The target is a DUF4279 domain-containing protein from an Acidobacteriota bacterium: MQNADTWYAYFHVRGSFAPDDVTRRVGVTPTKTAMEGDAIGTTSKSRPCSLWALHSRLGGSAPLDEHVKDVLDQLDSNKAAFGELSRELGGTMQLVGYFRDVSPGVHFDLEIVRRIAEYGLCIDCDFYNC

The starting binder is a nanobody, numbered sequentially along its chain: EVQLQASGGGFVQPGGSLRLSCAASGATFIGYAVGWFRQAPGKEREFVSAIDRPRYNDHYYADSVKGRFTISRDNSKNTVYLQMNSLRAEDTATYYCAWDFDIWTLEDADYWGQGTQVTVSS

Predicted structure:
Amino acid sequence: MQNADTWYAYFHVRGSFAPDDVTRRVGVTPTKTAMEGDAIGTTSKSRPCSLWALHSRLGGSAPLDEHVKDVLDQLDSNKAAFGELSRELGGTMQLVGYFRDVSPGVHFDLEIVRRIAEYGLCIDCDFYNC
Amino acid sequence: EVQLQASGGGFVQPGGSLRLSCAASGATFIGYAVGWFRQAPGKEREFVSAIDRPRYNDHYYADSVKGRFTISRDNSKNTVYLQMNSLRAEDTATYYCAWDFDIWTLEDADYWGQGTQVTVSS
């Protein structure tokens, strides 16, 4: 069993789009994409919407705020395009954390909060006590 | 380093059952989607079953295994299981587990286990 808290974060948009169009628009290679209508194998289920996602480059032992900072740094490569994309498709900063026994606190400096707001990002948190 | 260990394969007669396990070490995957894939010699790897992140709690099965296989997870053991019942010769393959943050990207998952061999023969 892992004893240390682990974290990751990513920017994503979901919606009706071709992921390659988003890549061309922002000029950044995503870490994961999925296409609306894709099936899992031979199942009858198909993906309800496309996904374009860009993860932090840091390892899981890095603090959560450093993951968020790294994602924002990647978006900064094309602030105008990511800002427009985010406002158009409801861009989200996804936070994910795993902790054991003691619930950790998280803190974001004002500068990070300001940058999230300037990109028009929602924040979504998936935290797991494990 | 993250390690995935698939186990539980073996030799079984048609109609028999096996339970595969995929356990993670080096990281916890409670919040990940997990899938099973299989590959027979000379064939492409194919999807078998997947279980979504706990937030969504969906289960998926390939049509060829639906009703015979059941996927489940035990978060306390950081392990996912595939219960395989009513096994047939065409289920013979090496079975692999894969874990990713999104169920729809499992075919390109970041983490893959070593395979475990399942052989169904009379």
């Amino acid at each position: 069993m892992q004893n240390a808290d682990t974290w990751y974060a990513y920017f994503h948009v979901r919606g009706s789009f071709a992921p390659d169009d988003v890549t061309r628009r922002v000029g950044v290679t995503p870490t994961k994409t999925a296409m609306e209508g894709d099936a899992i194998g031979t199942t009858s289920k198909s993906r309800p919407c496309s996904l374009w996602a860009l993860h932090s480059r840091l390892g899981g032992s890095a603090p959560l705020d450093e993951h968020v900072k790294d994602v924002l740094d990647q978006l900064d490569s094309n602030k105008a395009a990511f800002g427009e994309l985010s406002r158009e498709l409801g861009g989200t900063m996804q936070l994910v954390g795993y902790f054991r026994d003691v619930s950790p606190g998280v803190h974001f400096d004002l500068e990070i909060v300001r940058r999230i707001a300037e990109y028009g990002l929602c924040i979504d948190c998936d935290f797991y006590n494990c | 380093e993250v390690q995935l260990q698939a186990s539980g394969g073996g030799f079984v007669q048609p109609g028999g059952s096996l339970r595969l396990s995929c356990a993670a070490s080096g990281a916890t995957f409670i919040g990940y989607a997990v899938g099973w894939f299989r590959q027979a010699p000379g064939k492409e790897r194919e999807f078998v079953s997947a279980i979504d992140r706990p937030r969504y709690n969906d289960h998926y099965y390939a049509d060829s295994v639906k009703g015979r296989f059941t996927i489940s997870r035990d978060n306390s053991k950081n392990t996912v299981y595939l219960q395989m019942n009513s096994l047939r010769a065409e289920d013979t393959a090496t079975y692999y587990c894969a874990w990713d943050f999104d169920i729809w990207t499992l075919e390109d998952a970041d983490y893959w286990g070593q395979g475990t061999q399942v052989t169904v023969s009379s």

The site on the target spans strands bearing aromatic residues (Tyr8, Tyr10, Tyr98, Tyr128) and charged ones (Lys32, Asp124, Asp126), plus a loop running through Ile40 and Pro48. All structures and binding effects described here are computed rather than measured.

## Mutant 1: all three loops

Does G31I/R55N/E107A compromise recognition of the target? No, predicted recognition improves over the starting design, which has no reliable binding pose, and this mutant becomes the best design so far.

In CDR1, where glycine offers no side chain, Ile31 nestles against the target's Thr6, Tyr8, Val96, Tyr98 and Tyr128, and its backbone hydrogen-bonds to Tyr8. In CDR2, Asn55 hydrogen-bonds to target Asp126 and, through its backbone, Tyr128. Ala107 in CDR3 makes no lasting contact. Isoleucine suits that largely hydrophobic patch, but its contribution is not isolated here.

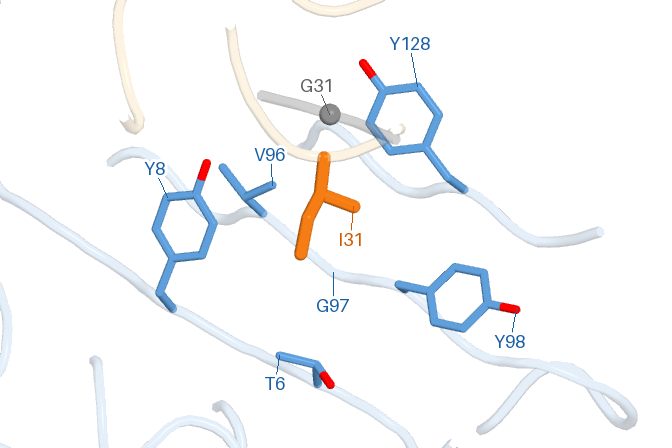
G31I, with the old residue gray, the new one orange and target Thr6, Tyr8, Val96, Gly97, Tyr98 and Tyr128 blue. Each close-up shows one of several predicted models, with close polar atoms joined by dashes; the text counts only contacts that most of the models share.

## Mutant 2: smaller side chains

How does I30V/R53T/D108G bind compared with the best design so far? It is predicted to bind far more weakly, with no dependable pose.

Before the change, Ile30 rests on target Tyr98 and Tyr128, and the backbone of Asp108 hydrogen-bonds to target Lys32. Arg53 forms a salt bridge with the target's Asp126, hydrogen-bonds to its Tyr8 and touches its Val96. Threonine lacks arginine's reach and charge, though any of these substitutions could contribute.

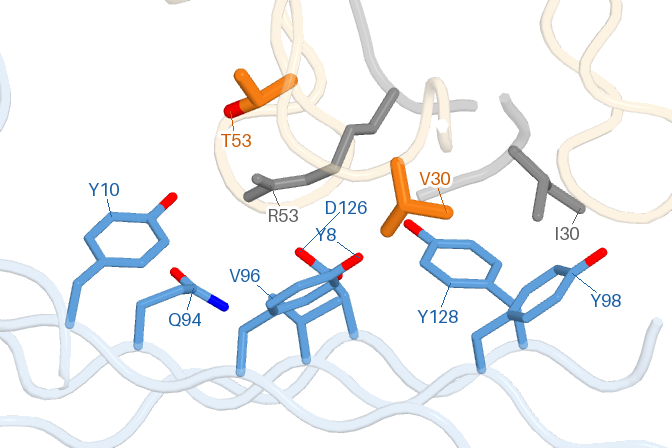
R53T and I30V near target Tyr8, Val96, Tyr98, Asp126 and Tyr128.

## Mutant 3: serine at 102

What's the likely effect of D102S? Likely no real change in predicted binding, so the best design so far stands.

Asp102 in CDR3 pairs with target Arg14 and leans on target Leu51, whereas serine only grazes the leucine. The salt bridge may gain little over leaving both charges in water.

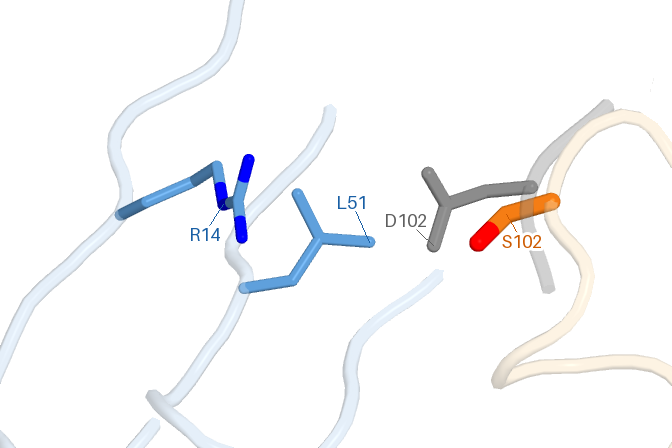
D102S beside target Arg14 and Leu51.

## Mutant 4: four substitutions

Is T28P/N55R/Y56N/D102S harmful or helpful to the complex? Helpful, by prediction, and all four substitutions carry forward.

Pro28 keeps threonine's contact with target Tyr98 and adds target Asn3 and Thr6. The restored Arg55 trades asparagine's hydrogen bond to target Asp126 for packing against it, a salt bridge with target Asp124 and a hydrogen bond to the backbone of target Cys125. Asn56 gives up tyrosine's hydrogen bond to Asp124, Ser102 again loses its salt bridge, and Ile31 gains target Gly97. A long, positive side chain fits this acidic strand, but no single substitution can claim the gain.

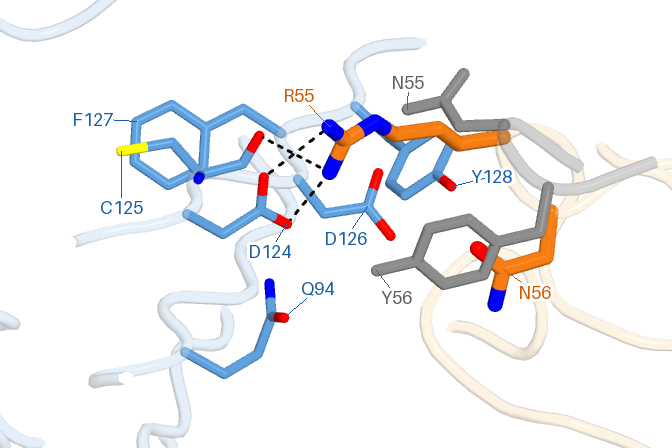
N55R and Y56N along target Asp124, Cys125, Asp126 and Tyr128.

## Mutant 5: a proline in, a proline out

What happens to affinity when I31P/R53S/P54S/W104Y is introduced? Predicted affinity falls sharply, and no convincing pose remains.

The substitutions disturb Ile31's hydrophobic cluster, Arg53's salt bridge, Pro54's contact with target Tyr128 and Trp104's packing against target Ile40 and Arg47. Their individual costs cannot be separated.

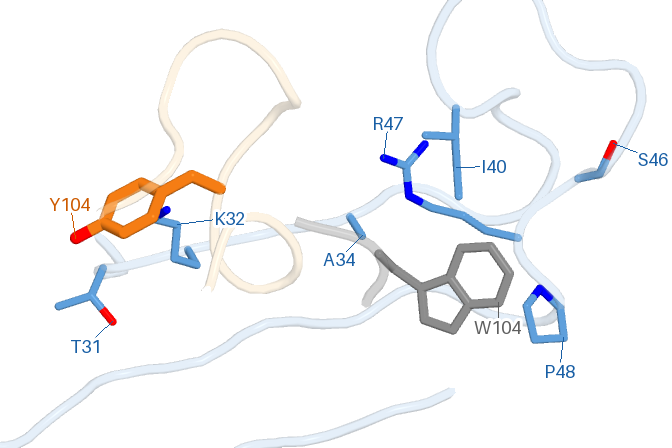
W104Y, laid onto the earlier design's pose, near target Ile40, Arg47 and Pro48.

## Mutant 6: methionine at 55

Does R55M compromise recognition? Yes, modelled recognition suffers.

Met55 lies against target Asp126 and Tyr128 and keeps its backbone hydrogen bond to the latter, but arginine's bonds to target Asp124 and Cys125 disappear. Length apparently cannot replace charge and hydrogen-bond donors.

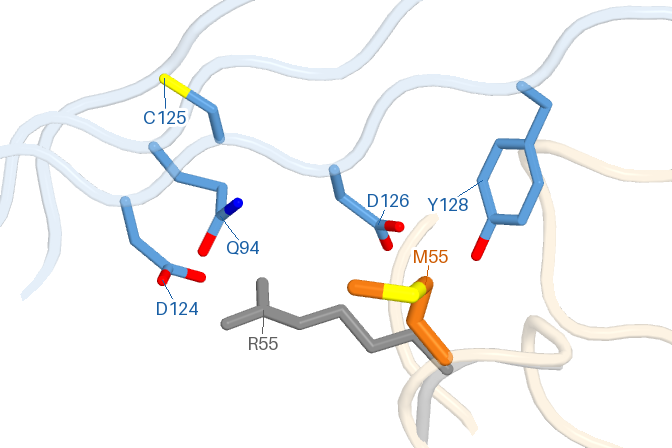
R55M beside target Asp124, Cys125, Asp126 and Tyr128.

## Mutant 7: tyrosine at 101

How does F101Y bind compared with the best design so far? It is expected to bind more weakly.

Phe101 in CDR3 sits among the target's Tyr8, Tyr10, Lys32, Leu51, Ala53 and His55. Of these, tyrosine retains only Tyr8 and His55. Its hydroxyl may be too bulky or too polar for the ring to settle as before.

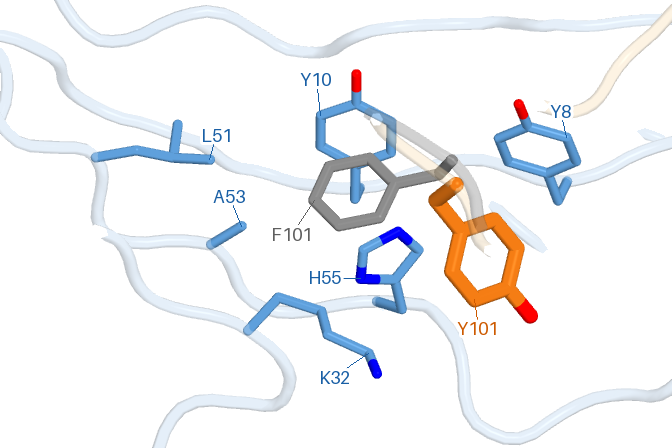
F101Y among target Tyr8, Tyr10, Lys32, Leu51, Ala53 and His55.

## Mutant 8: serine at 55

What's the likely effect of R55S? Likely a large loss in binding, as the prediction no longer places the nanobody reliably.

Serine cannot reproduce arginine's salt bridge to target Asp124. It is probably also too short to pack as methionine does, or to reach target Asp126 as asparagine does.

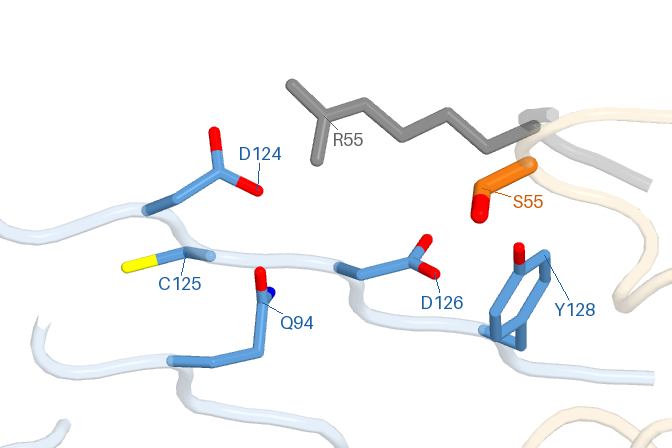
R55S, laid onto the earlier design's pose, near target Asp124, Asp126 and Tyr128.

## Mutant 9: leucine at 29

Is F29L harmful or helpful to the complex? It is predicted to help, and this mutant becomes the best design so far.

Neither residue at this CDR1 position touches the target steadily, and neighbouring Ile30 even loses its contact with target Tyr98. The contacts do not explain the gain.

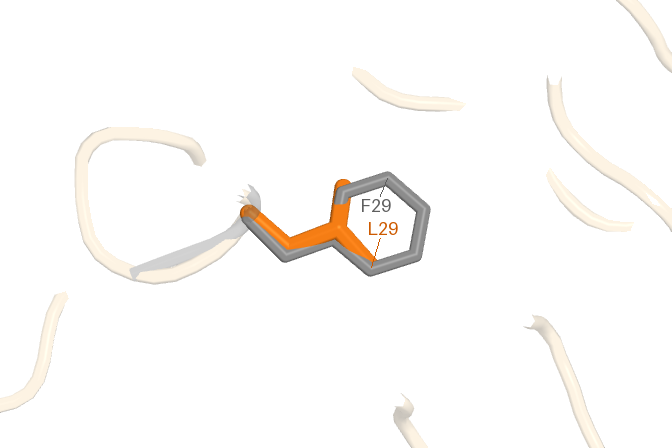
F29L, with no target residue close enough to be drawn.

## Mutant 10: positions 28, 53 and 108

What happens to affinity with P28T/R53N/D108N? Computed affinity drops steeply, and the pose becomes uncertain.

At stake are Pro28's packing, Arg53's salt bridge to target Asp126 and Asp108's backbone bond to target Lys32. Earlier designs dock with Thr28, so suspicion falls mainly on the other two substitutions.

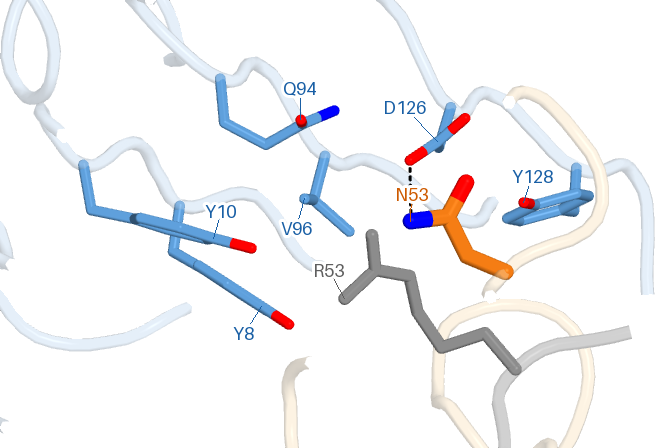
R53N near target Tyr8, Val96, Asp126 and Tyr128.

## Mutant 11: positions 53, 104 and 108

Does R53N/W104Y/D108S compromise recognition? Yes, severely in the prediction, which yields no trustworthy pose.

Trp104, here lying against target Arg47 and Pro48, gives way to a smaller ring. Arg53 and Asp108 again change together, so their importance cannot be told apart.

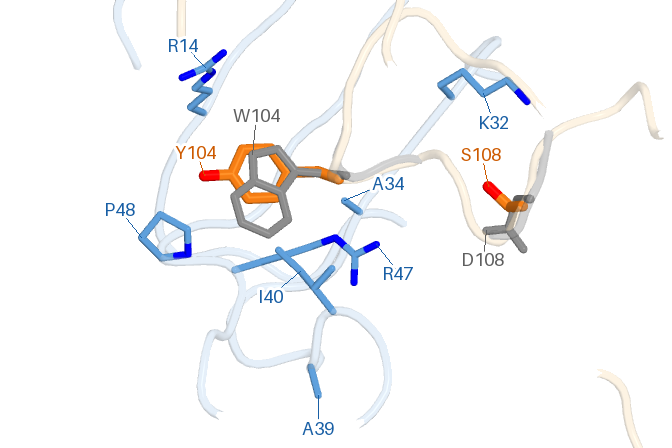
W104Y and D108S near target Lys32, Ile40, Arg47 and Pro48.

## Mutant 12: aspartate at 32

How does Y32D bind compared with the best design so far? Its predicted binding is far weaker, with no settled pose.

The binder's Tyr32, in CDR1, rests against target Tyr8. A short, charged side chain is probably a poor partner for that aromatic ring.

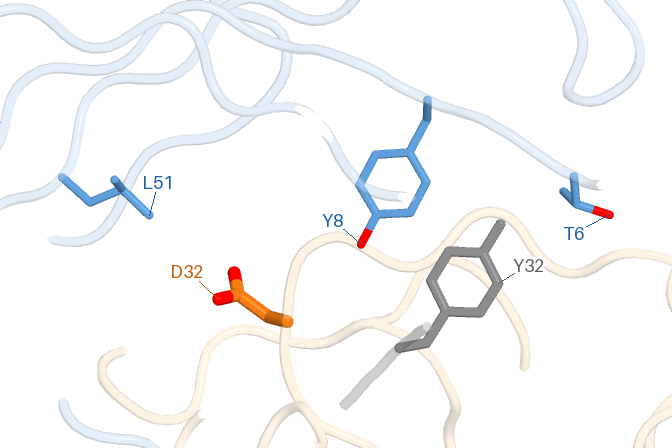
Y32D, laid onto the earlier design's pose, near target Thr6, Tyr8 and Leu51.

## Mutant 13: leucine at 32

What's the likely effect of Y32L? Likely a large loss in modelled binding.

Leucine only brushes target Tyr8, while Pro28, Ile31 and Phe101 lose target Asn3, Gly97 and Tyr10, respectively. Together with Y32D, this suggests that tyrosine's size and flat ring matter, and that hydrophobicity alone is not enough.

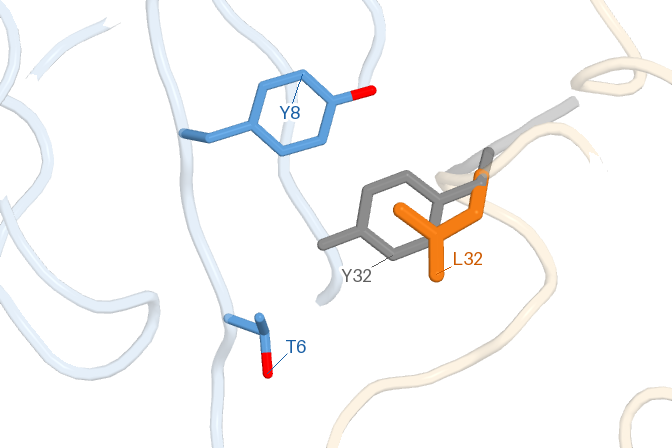
Y32L beside target Thr6 and Tyr8.

## Mutant 14: positions 50, 100 and 101

Is A50T/D100E/F101L harmful or helpful? Very harmful to the predicted complex, whose pose shifts.

Binder position 50 has no steady contact either way. Asp100's salt bridge with target Lys32 dwindles to a glancing touch, although glutamate keeps the charge, and Leu101 holds only target His55. Ile31, Arg53 and Trp104 also shed contacts, suggesting a poorer fit across the interface.

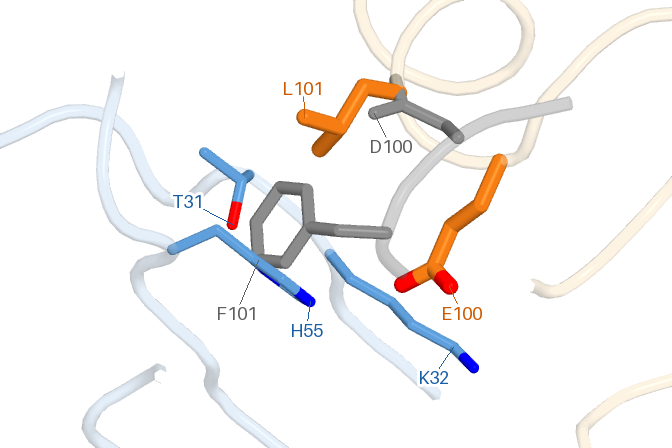
F101L and D100E, with the old binder laid onto the new pose, near target Thr31, Lys32 and His55.

## Mutant 15: proline at 31

What happens to affinity when I31P is introduced alone? Predicted affinity falls a long way.

Proline keeps the backbone hydrogen bond to target Tyr8 and still meets target Tyr98 and Tyr128, but stops packing against the target's Thr6, Tyr8, Val96 and Gly97. Its compact ring probably underfills the patch and may constrain the loop.

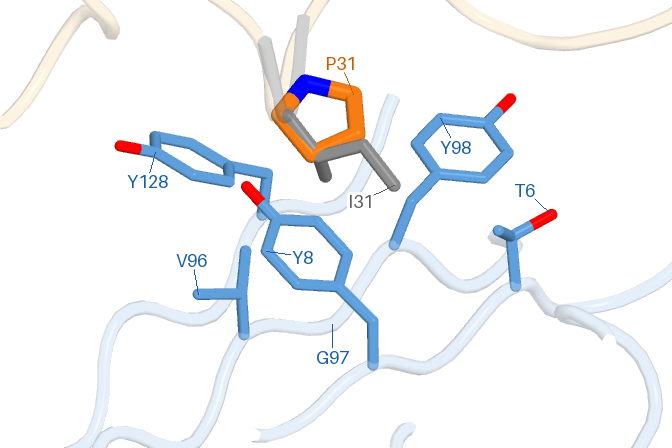
I31P among target Thr6, Tyr8, Val96, Gly97, Tyr98 and Tyr128.

## Mutant 16: leucine at 101

Does F101L alone compromise recognition? Yes, computed recognition is far poorer.

Like tyrosine, leucine keeps only target Tyr8 and His55. Asp108 loses its bond to target Lys32, and new contacts elsewhere, including a salt bridge from Arg55 to target Asp126, do not compensate. This pocket seems to prefer a plain aromatic ring.

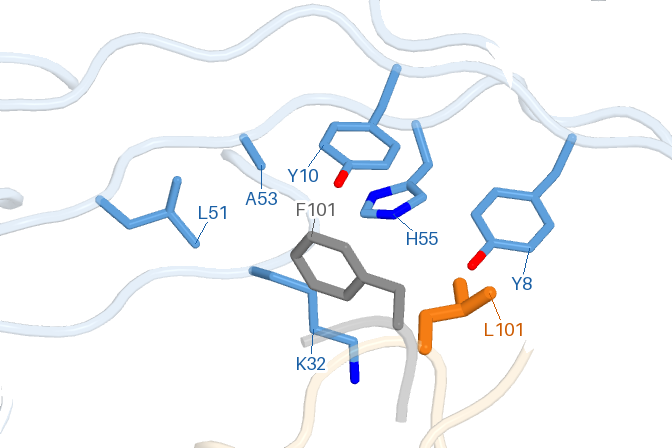
F101L among target Tyr8, Tyr10, Lys32, Leu51, Ala53 and His55.

## What this target wants

The best design overall is mutant 9, which carries T28P/F29L/G31I/Y56N/D102S/E107A and is predicted to bind far better than the start: EVQLQASGGGFVQPGGSLRLSCAASGAPLIIYAVGWFRQAPGKEREFVSAIDRPRNNDHYYADSVKGRFTISRDNSKNTVYLQMNSLRAEDTATYYCAWDFSIWTLADADYWGQGTQVTVSS

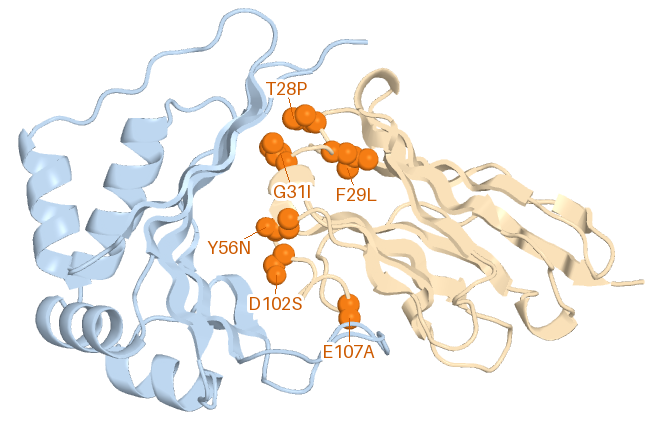
The final complex, with the target pale blue, the binder pale orange and side chains that differ from the start as orange spheres.

The predictions favor close packing around target Tyr8, supplied by a branched hydrophobic Ile31 and aromatic Tyr32 and Phe101. Opposite target Asp124 and Asp126, they favor long, positive side chains: Arg55 and probably Arg53, which is only changed in combination. The binder's Asp100 and Asp110 pair with target Lys32, Asp108 adds a backbone bond, and Trp104 covers target Arg47 and Pro48, though none is tested alone.

The modelled interface tolerates losing the charge at binder position 102. It disfavors proline at 31, aspartate or leucine at 32, methionine or serine at 55, and leucine or even tyrosine at 101.